The starting design is a 64-residue minibinder, modelled against an archaeal PPC domain-containing protein.

Target sequence: MPAKKIDSMLIKEKIPVKILTLILDEGDDVMTCIKLGMQQNNIREAKVEDIEGFLLKGAINCMEGHKYKRIEVENIELLRASGNFKFGGEDLWGNLNIFTAGRKPISGTLHKGIAKDGLTIKLKFVP

Starting binder sequence: NKIIKLYSEDDEEPILEFSEEIIEEFGEKFIKQFIFYVLAKYDPEELKEKIEELFEEFVKIFLN

Here is the predicted structure of the unmutated complex.
């Protein structure tokens, strides 16, 4: 059975992944724009690839054990994001986990986010 | 009986409760994921009347 290991053989195909880039305007609701962007491009499931820019205002859910705290923020820069979004029918399910800049960074799940002009969100998906 | 309770930081009363039967059926990780998703979209006050419907929909989407 000399060739079994070189049938590694398993030709690893590159999975096609595409990026949807959302550039938001001042006052846009972040979660609404994610939903609309996915709908307009017929995307049923996506993962957050990147985020850059500022929230004009928002609320962040921070969880510690079985307790949550909702922290309101204004004019705050977002450094990193993660999350997954999936449609069930016409309803978008998912969460946007964010990490903010500043002396006291906030890490949590965005509940409500209003964009500053130019807030950019990249979503990756498999067409 | 084992129960998952979710609290607001400032409240002594739980916002949501999940029974031992639900925790055994779906697992603690799945229940916590559900909690994160609904709190991203809803205020806790809205959840009392919607939670069962939302959980059924979440199960349909994420376990099928």
């Amino acid at each position: 059975m000399p060739a079994k290991k070189i049938d590694s053989m398993l030709i690893k195909e590159k999975i096609p992944v595409k990026i949807l880039t959302l550039i938001l305007d001042e006052g846009d609701d972040v979660m609404t724009c994610i939903k609309l962007g996915m709908q307009q491009n017929n995307i049923r499931e996506a993962k957050v690839e990147d985020i850059e820019g500022f929230l004009l205002k928002g609320a962040i859910n921070c969880m510690e054990g079985h307790k949550y705290k909702r922290i309101e923020v204004e004019n705050i820069e977002l450094l990193r994001a993660s999350g997954n979004f999936k449609f069930g029918g016409e309803d978008l399910w998912g969460n946007l986990n964010i990490f903010t800049a500043g002396r006291k960074p906030i890490s949590g799940t965005l509940h409500k986010g209003i964009a500053k002009d130019g807030l950019t969100i990249k979503l990756k998906f498999v067409p | 009986n084992k129960i998952i309770k979710l609290y607001s930081e400032d409240d002594e009363e739980p916002i949501l409760e999940f029974s031992e039967e639900i925790i055994e059926e779906f697992g603690e990780k799945f229940i916590k994921q559900f909690i994160f998703y609904v709190l991203a979209k809803y205020d806790p006050e809205e959840l009392k009347e919607k939670i069962e419907e939302l959980f059924e929909e979440f199960v349909k989407i994420f376990l099928n």

All structures and binding effects here are computed rather than measured, and experiments might disagree with them.

The binder rests on two patches of a surface made mostly of strands. At one, binder Tyr7 and Glu9 form backbone hydrogen bonds with the target's main chain around His66 and Tyr68. Binder Leu6 and Phe36 cover target Met63, while binder Ile15, Leu39 and Pro44 gather around target Tyr68. At the other patch, target Trp93 is surrounded by Tyr37 of the binder's second helix and by Leu54, Glu57, Phe58, Ile61 and Phe62 of its third. Each candidate is made from the parent, meaning the best design so far, and is compared with it.

Y7V is predicted to be harmless, with no gain either. In the parent, Tyr7 lies in the first strand and pairs with the backbone of target His66 and Tyr68. Such bonds need no particular side chain, and valine suits strands, which may explain the tolerance. The candidate's placement on the target is uncertain, however, so the pairing cannot be confirmed. The parent stays.

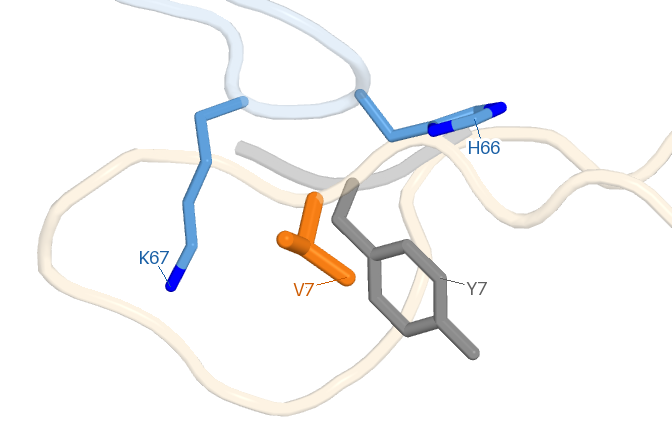
Y7V is shown with the old side chain in gray, the new one in orange, and target His66 and Lys67 in blue. These views use one predicted model apiece and draw its polar contacts as dashes; the text counts only contacts that most of the models share.

I51V leaves the design about as likely to bind, by the model. Position 51 is in the binder's third helix, and neither isoleucine nor valine keeps up a contact with the target there. Trimming a methyl group that the interface does not use appears to matter little, and the substitution is not kept.

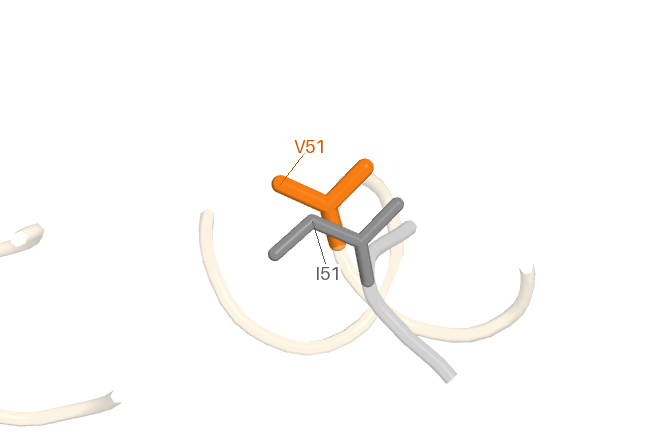
I51V is shown with no target residue near enough to be drawn.

Y7I+F58L is predicted to be harmful. The pair alters both patches, since binder Tyr7 pairs with target His66 and Tyr68, and binder Phe58 lies against target Trp93. Leucine may be a poorer partner for the indole ring than phenylalanine. The candidate cannot be placed reliably, though, and the effects of the two substitutions cannot be separated. Both are dropped.

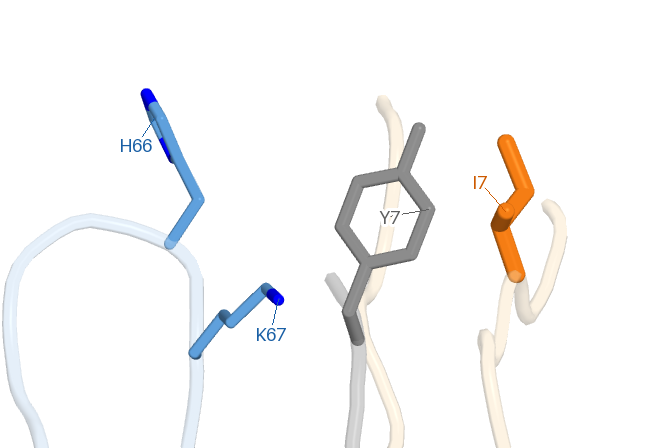
Y7I is shown near target His66 and Lys67, with the candidate laid onto the parent's pose.

With L39S, the design is less likely to bind, by the model. Binder Leu39, in the second helix, leans on target Tyr68, and its backbone hydrogen-bonds to target Asn61, Arg70 and His111. Serine has the same backbone groups but little nonpolar surface, so the cost plausibly comes from lost packing. No dependable pose is available to check this, and leucine stays.

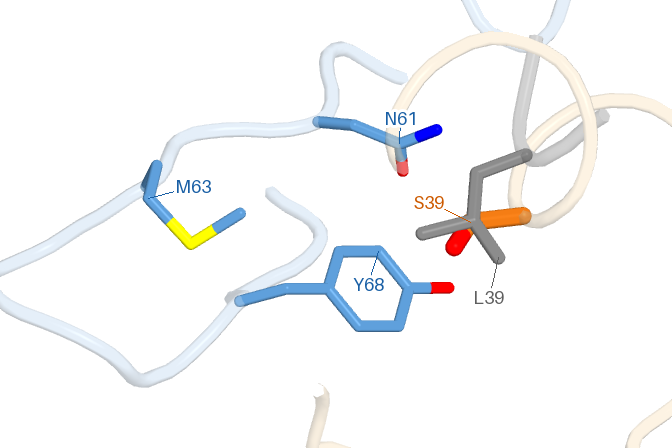
L39S is shown with target Asn61, Met63 and Tyr68.

P44L+E57F is predicted to be harmful. Both positions belong to the binder's third helix, where Pro44 touches target Tyr68 and Glu57 lies along target Trp93. Replacing proline loosens a backbone constraint at the start of the helix, while phenylalanine puts a bulky ring in place of a flexible, charged chain. Either could be responsible, and the model settles on no clear arrangement. The parent is unchanged.

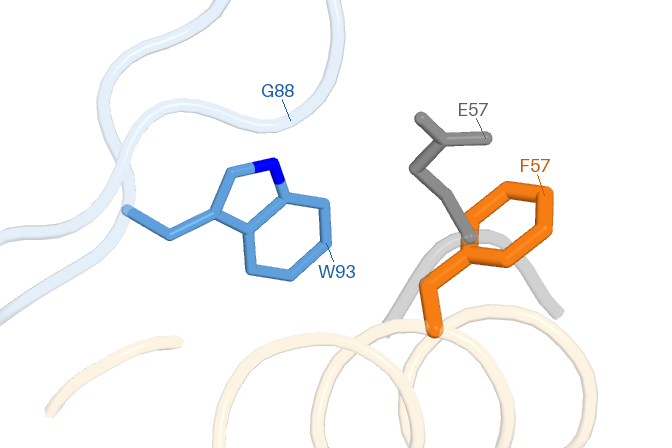
E57F is shown beside target Gly88 and Trp93.

By the model, E28K makes the design less likely to bind. Glu28, in the binder's second helix, has no persistent target contact in this parent, and the lysine candidate has no trustworthy pose, so contacts do not explain the result. One possibility is that the charge reversal is unwelcome near the lysine-bearing stretch around target His66. Glutamate is retained.

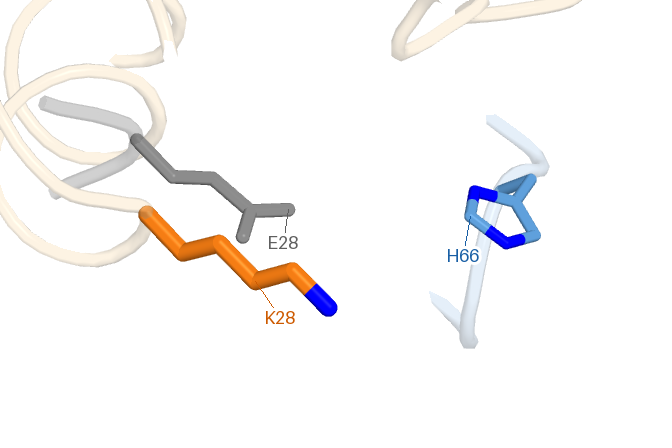
E28K is shown with target His66.

Y37N is predicted to be harmless. Binder Tyr37 spreads over target Trp93, Gly94 and Asn95. Asparagine still touches Trp93 and Gly94, gives up Asn95, and adds a hydrogen bond to the Gly94 backbone. The exchange appears roughly even, suggesting that this position does not require an aromatic ring. Without a gain, the substitution is not carried forward.

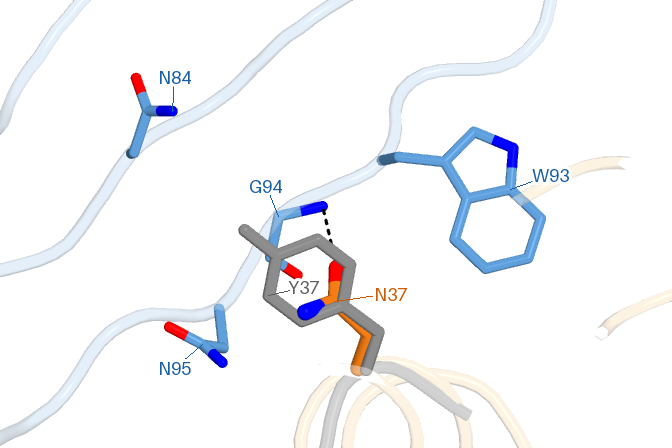
Y37N is shown among target Asn84, Trp93, Gly94 and Asn95.

F58Y comes out neither more nor less likely to bind, by the model. The parent's Phe58 meets target Trp93, and tyrosine preserves the ring while adding a hydroxyl. That similarity may be why it is tolerated, although the candidate's pose is too uncertain to show where the ring goes. The parent stays.

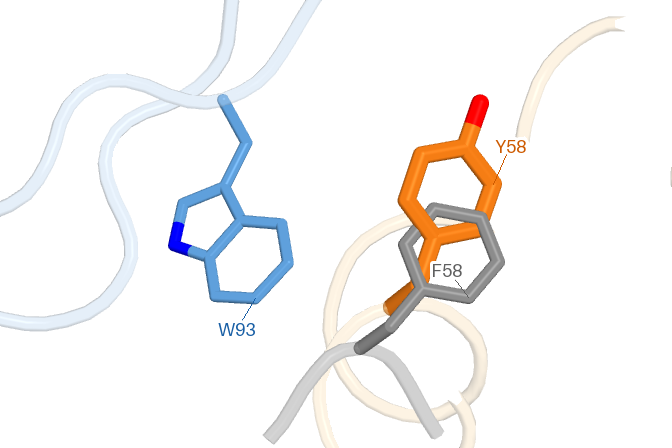
F58Y is shown next to target Trp93.

For F36Q, the prediction is a harmless change. Binder Phe36, in the second helix, rests on target Met63, a common pairing of an aromatic ring with a sulfur-containing side chain. A polar glutamine might be expected to serve less well. With no reliable placement for the candidate, its tolerance goes unexplained, and phenylalanine remains.

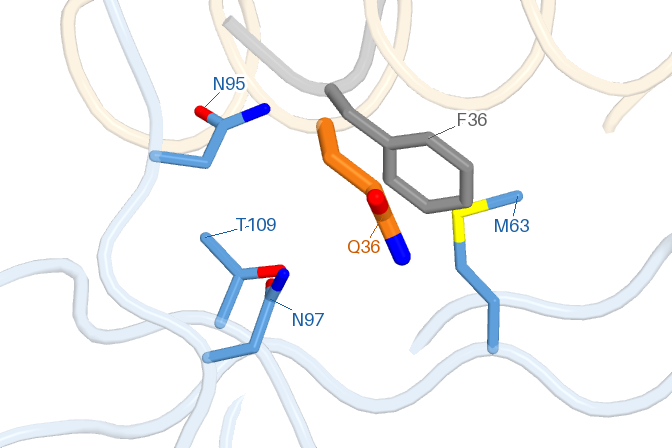
F36Q is shown with target Met63, Asn95, Asn97 and Thr109.

I61L is predicted to be harmless as well. Near the end of the binder's third helix, Ile61 fits against target Lys86, Gly88 and Trp93. Leucine keeps the contacts with Gly88 and Trp93 and meets Lys86 through a hydrogen bond from its own backbone. The site seems to accept either branching pattern in a nonpolar side chain of this size. The parent keeps isoleucine.

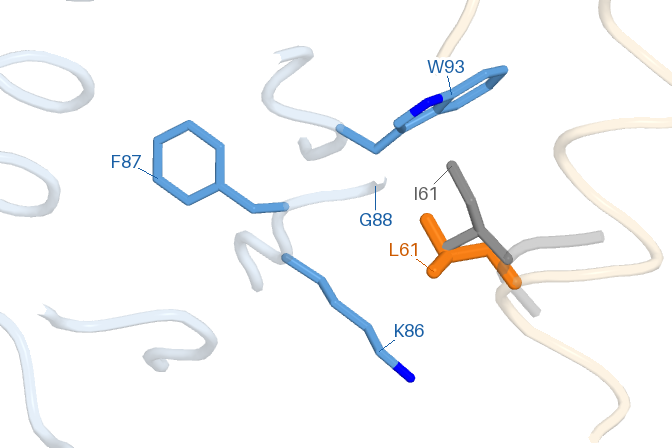
I61L is shown against target Lys86, Phe87, Gly88 and Trp93.

A40L gives a candidate that is less likely to bind, by the model. Binder Ala40 sits late in the second helix, close enough for its backbone to hydrogen-bond to target His111. So close an approach probably leaves too little room for leucine. Crowding is only an inference, since the new pose is uncertain. The candidate is set aside.

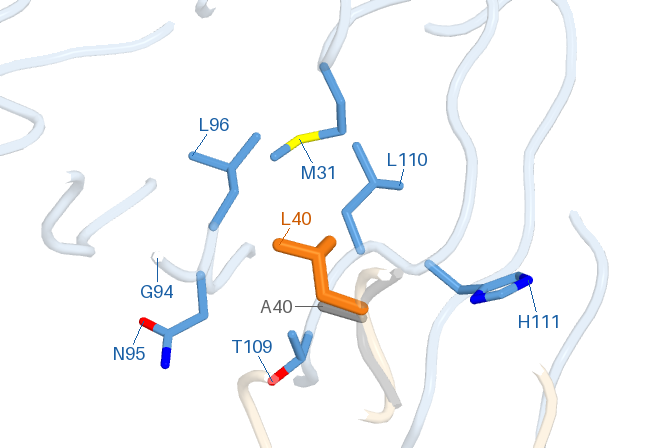
A40L is shown with surrounding target residues, including Gly94, Asn95, Thr109 and His111.

I61S is predicted to be harmful. It removes most of the nonpolar side chain that binder Ile61 lays against target Lys86, Gly88 and Trp93, and no convincing pose emerges. Because leucine is tolerated here and serine is not, the position appears to need hydrophobic bulk, though serine's weaker preference for helices could also contribute. The starting design is still the parent.

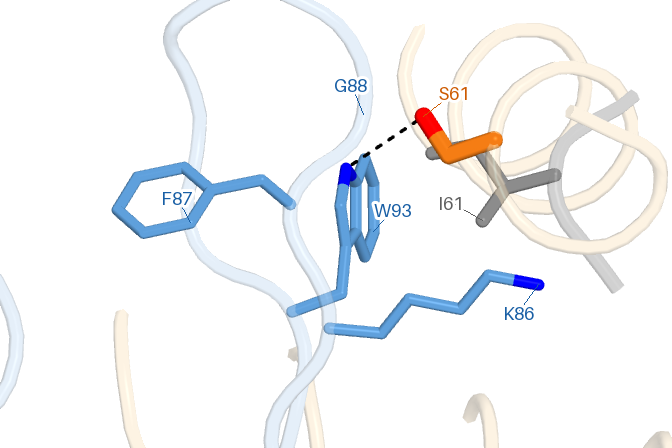
I61S is shown against target Lys86, Phe87, Gly88 and Trp93.

L6F makes the design more likely to bind, by the model. In the binder's first strand, Leu6 reaches only target Met63, whereas phenylalanine covers both Met63 and His66. A broad, flat ring plausibly suits both the methionine sulfur and the histidine ring.

Contacts shift elsewhere too. Binder Ile4 now meets target His66, binder Lys32 meets target Met63, and the backbone of binder Gln33 hydrogen-bonds to target Asn95. In exchange, binder Tyr37 loses touch with target Gly94 and Asn95, and binder Leu39 loses its backbone bond to target Asn61. The benefit may therefore reflect a resettling of the interface as well as the ring itself. This candidate becomes the parent.

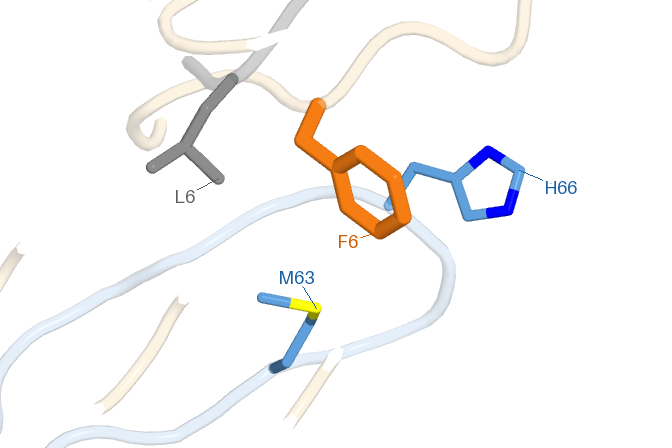
L6F is shown with target Met63 and His66.

S8K is predicted to be helpful. Ser8, in the loop after the binder's first strand, only grazes target Tyr68, while lysine lies against it. Lysine's long run of methylene groups can cover an aromatic ring and leave the charged tip in water, so added packing is a reasonable explanation. Lys8 is carried forward with Phe6.

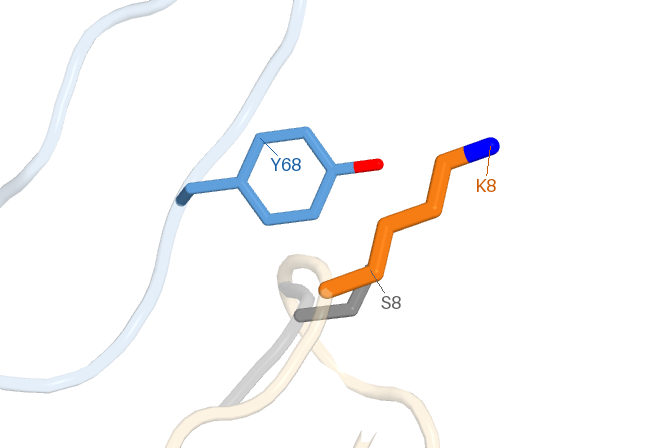
S8K is shown beside target Tyr68.

With A40S+F58Y, the design is more likely to bind, by the model. The contacts hardly change and do not explain the gain: binder Ser40 just brushes target His111, as alanine does in this parent, and binder Tyr58 lies against target Trp93, as phenylalanine does. Each substitution adds a hydroxyl while roughly preserving size. F58Y alone is neutral in the starting design, but that is a different parent and A40S is never tried alone, so the credit belongs to the pair. Both enter the parent.

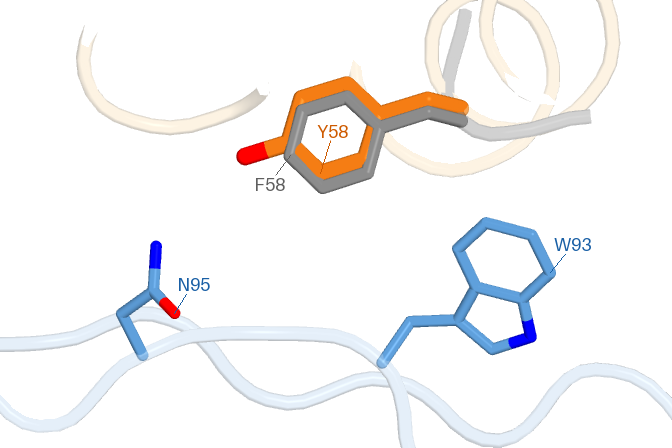
F58Y is shown with target Trp93 and Asn95.

Y37K+E57R is predicted to be very harmful. In the current parent, Tyr37 touches target Trp93 and Gly94. Lysine keeps those contacts, extends to target Asn95, and hydrogen-bonds to target Asn84 and Asn95. At binder position 57, arginine gives up glutamate's contact with target Trp93 and forms a salt bridge with target Asp91.

Elsewhere, binder Phe34, Phe36 and Leu39 gain contacts with target Trp93, Asn95 and Asn61, respectively. However, binder Phe6 and Lys32 come away from target Met63, and binder Glu28 loses the hydrogen bond it makes to target His66 in this parent. The new polar links, which must compete with water, apparently fail to repay the lost packing. Neither substitution can be blamed alone, and both are discarded.

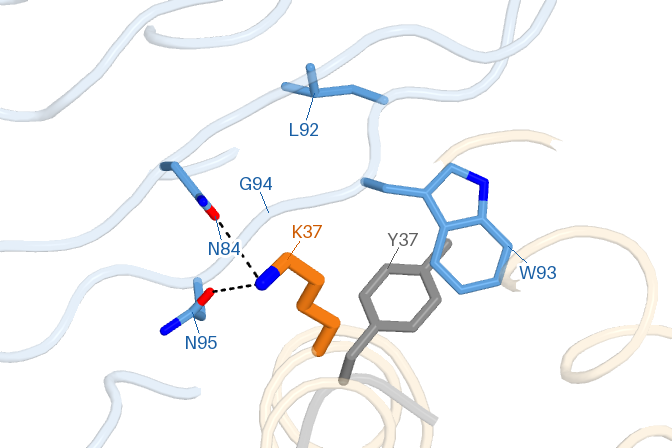
Y37K is shown among target Asn84, Leu92, Trp93, Gly94 and Asn95.

Y37V is predicted to be helpful. Valine holds the same contacts with target Trp93 and Gly94 as tyrosine, using a much smaller side chain. Binder Lys41 gains a hydrogen bond to the backbone of target Leu92, and binder Gln33 settles against target Asn95. On the other side of the balance, binder Phe36 loses contact with target Cys62, and binder Lys8 comes near the like charge of target Arg70. A compact nonpolar residue may let the second helix seat better, which is compatible with the neutral result for polar asparagine in the starting design. Val37 is kept.

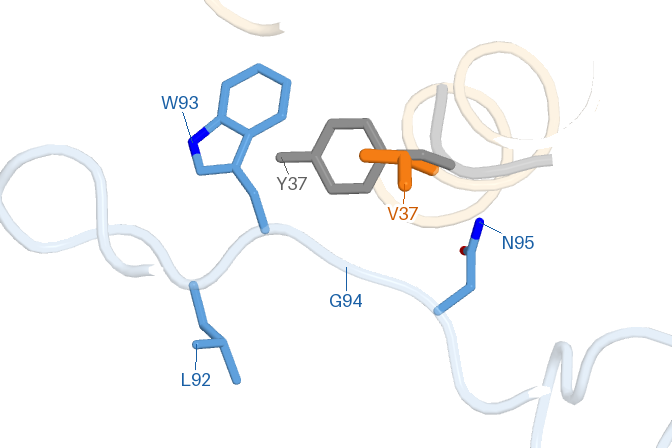
Y37V is shown with target Leu92, Trp93, Gly94 and Asn95.

The best design overall is L6F+S8K+Y37V+A40S+F58Y. By the model, it is far more likely to bind than the starting design, and its interface is predicted with confidence.

Final binder sequence: NKIIKFYKEDDEEPILEFSEEIIEEFGEKFIKQFIFVVLSKYDPEELKEKIEELFEEYVKIFLN

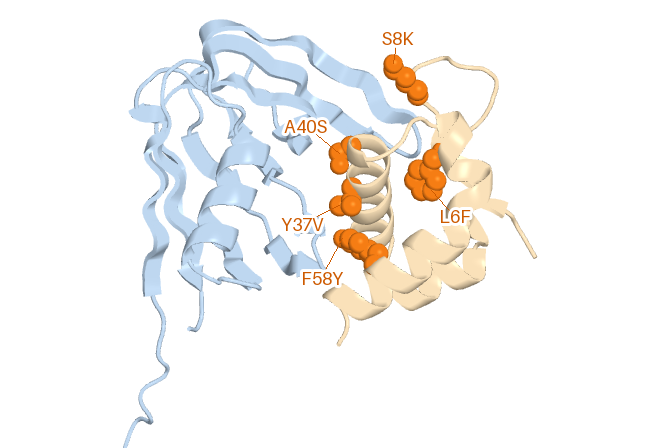
The whole final complex is shown with the target in pale blue, the binder in pale orange, and the side chains that differ from the start as orange spheres.

The predictions favor a binder that holds both target patches at once. Around target Met63, His66 and Tyr68, they favor backbone pairing through binder positions 7 and 9, an aromatic ring at 6, a long side chain at 8 and leucine at 39. Binder Phe36 also spans this patch in the final model, although glutamine is tolerated there in the starting design. Between the patches, binder Gln33 supplies hydrogen bonds to target Asn95 and Asn97.

Around target Trp93 and Lys86, the predictions favor a largely nonpolar cradle: compact valine at binder position 37, aromatic rings at 58 and 62, and isoleucine or leucine at 61, flanked by binder Lys41 and Glu57. Binder position 40 does best when small, with serine favored in combination with Tyr58.

The predictions argue against bulk at binder position 40, serine at 39 or 61, and lysine in place of Glu28. They also disfavor Y7I+F58L, P44L+E57F and especially Y37K+E57R, each judged only as a pair. Extra hydrogen bonds and salt bridges appear to be a poor trade when they come with lost packing on target Met63.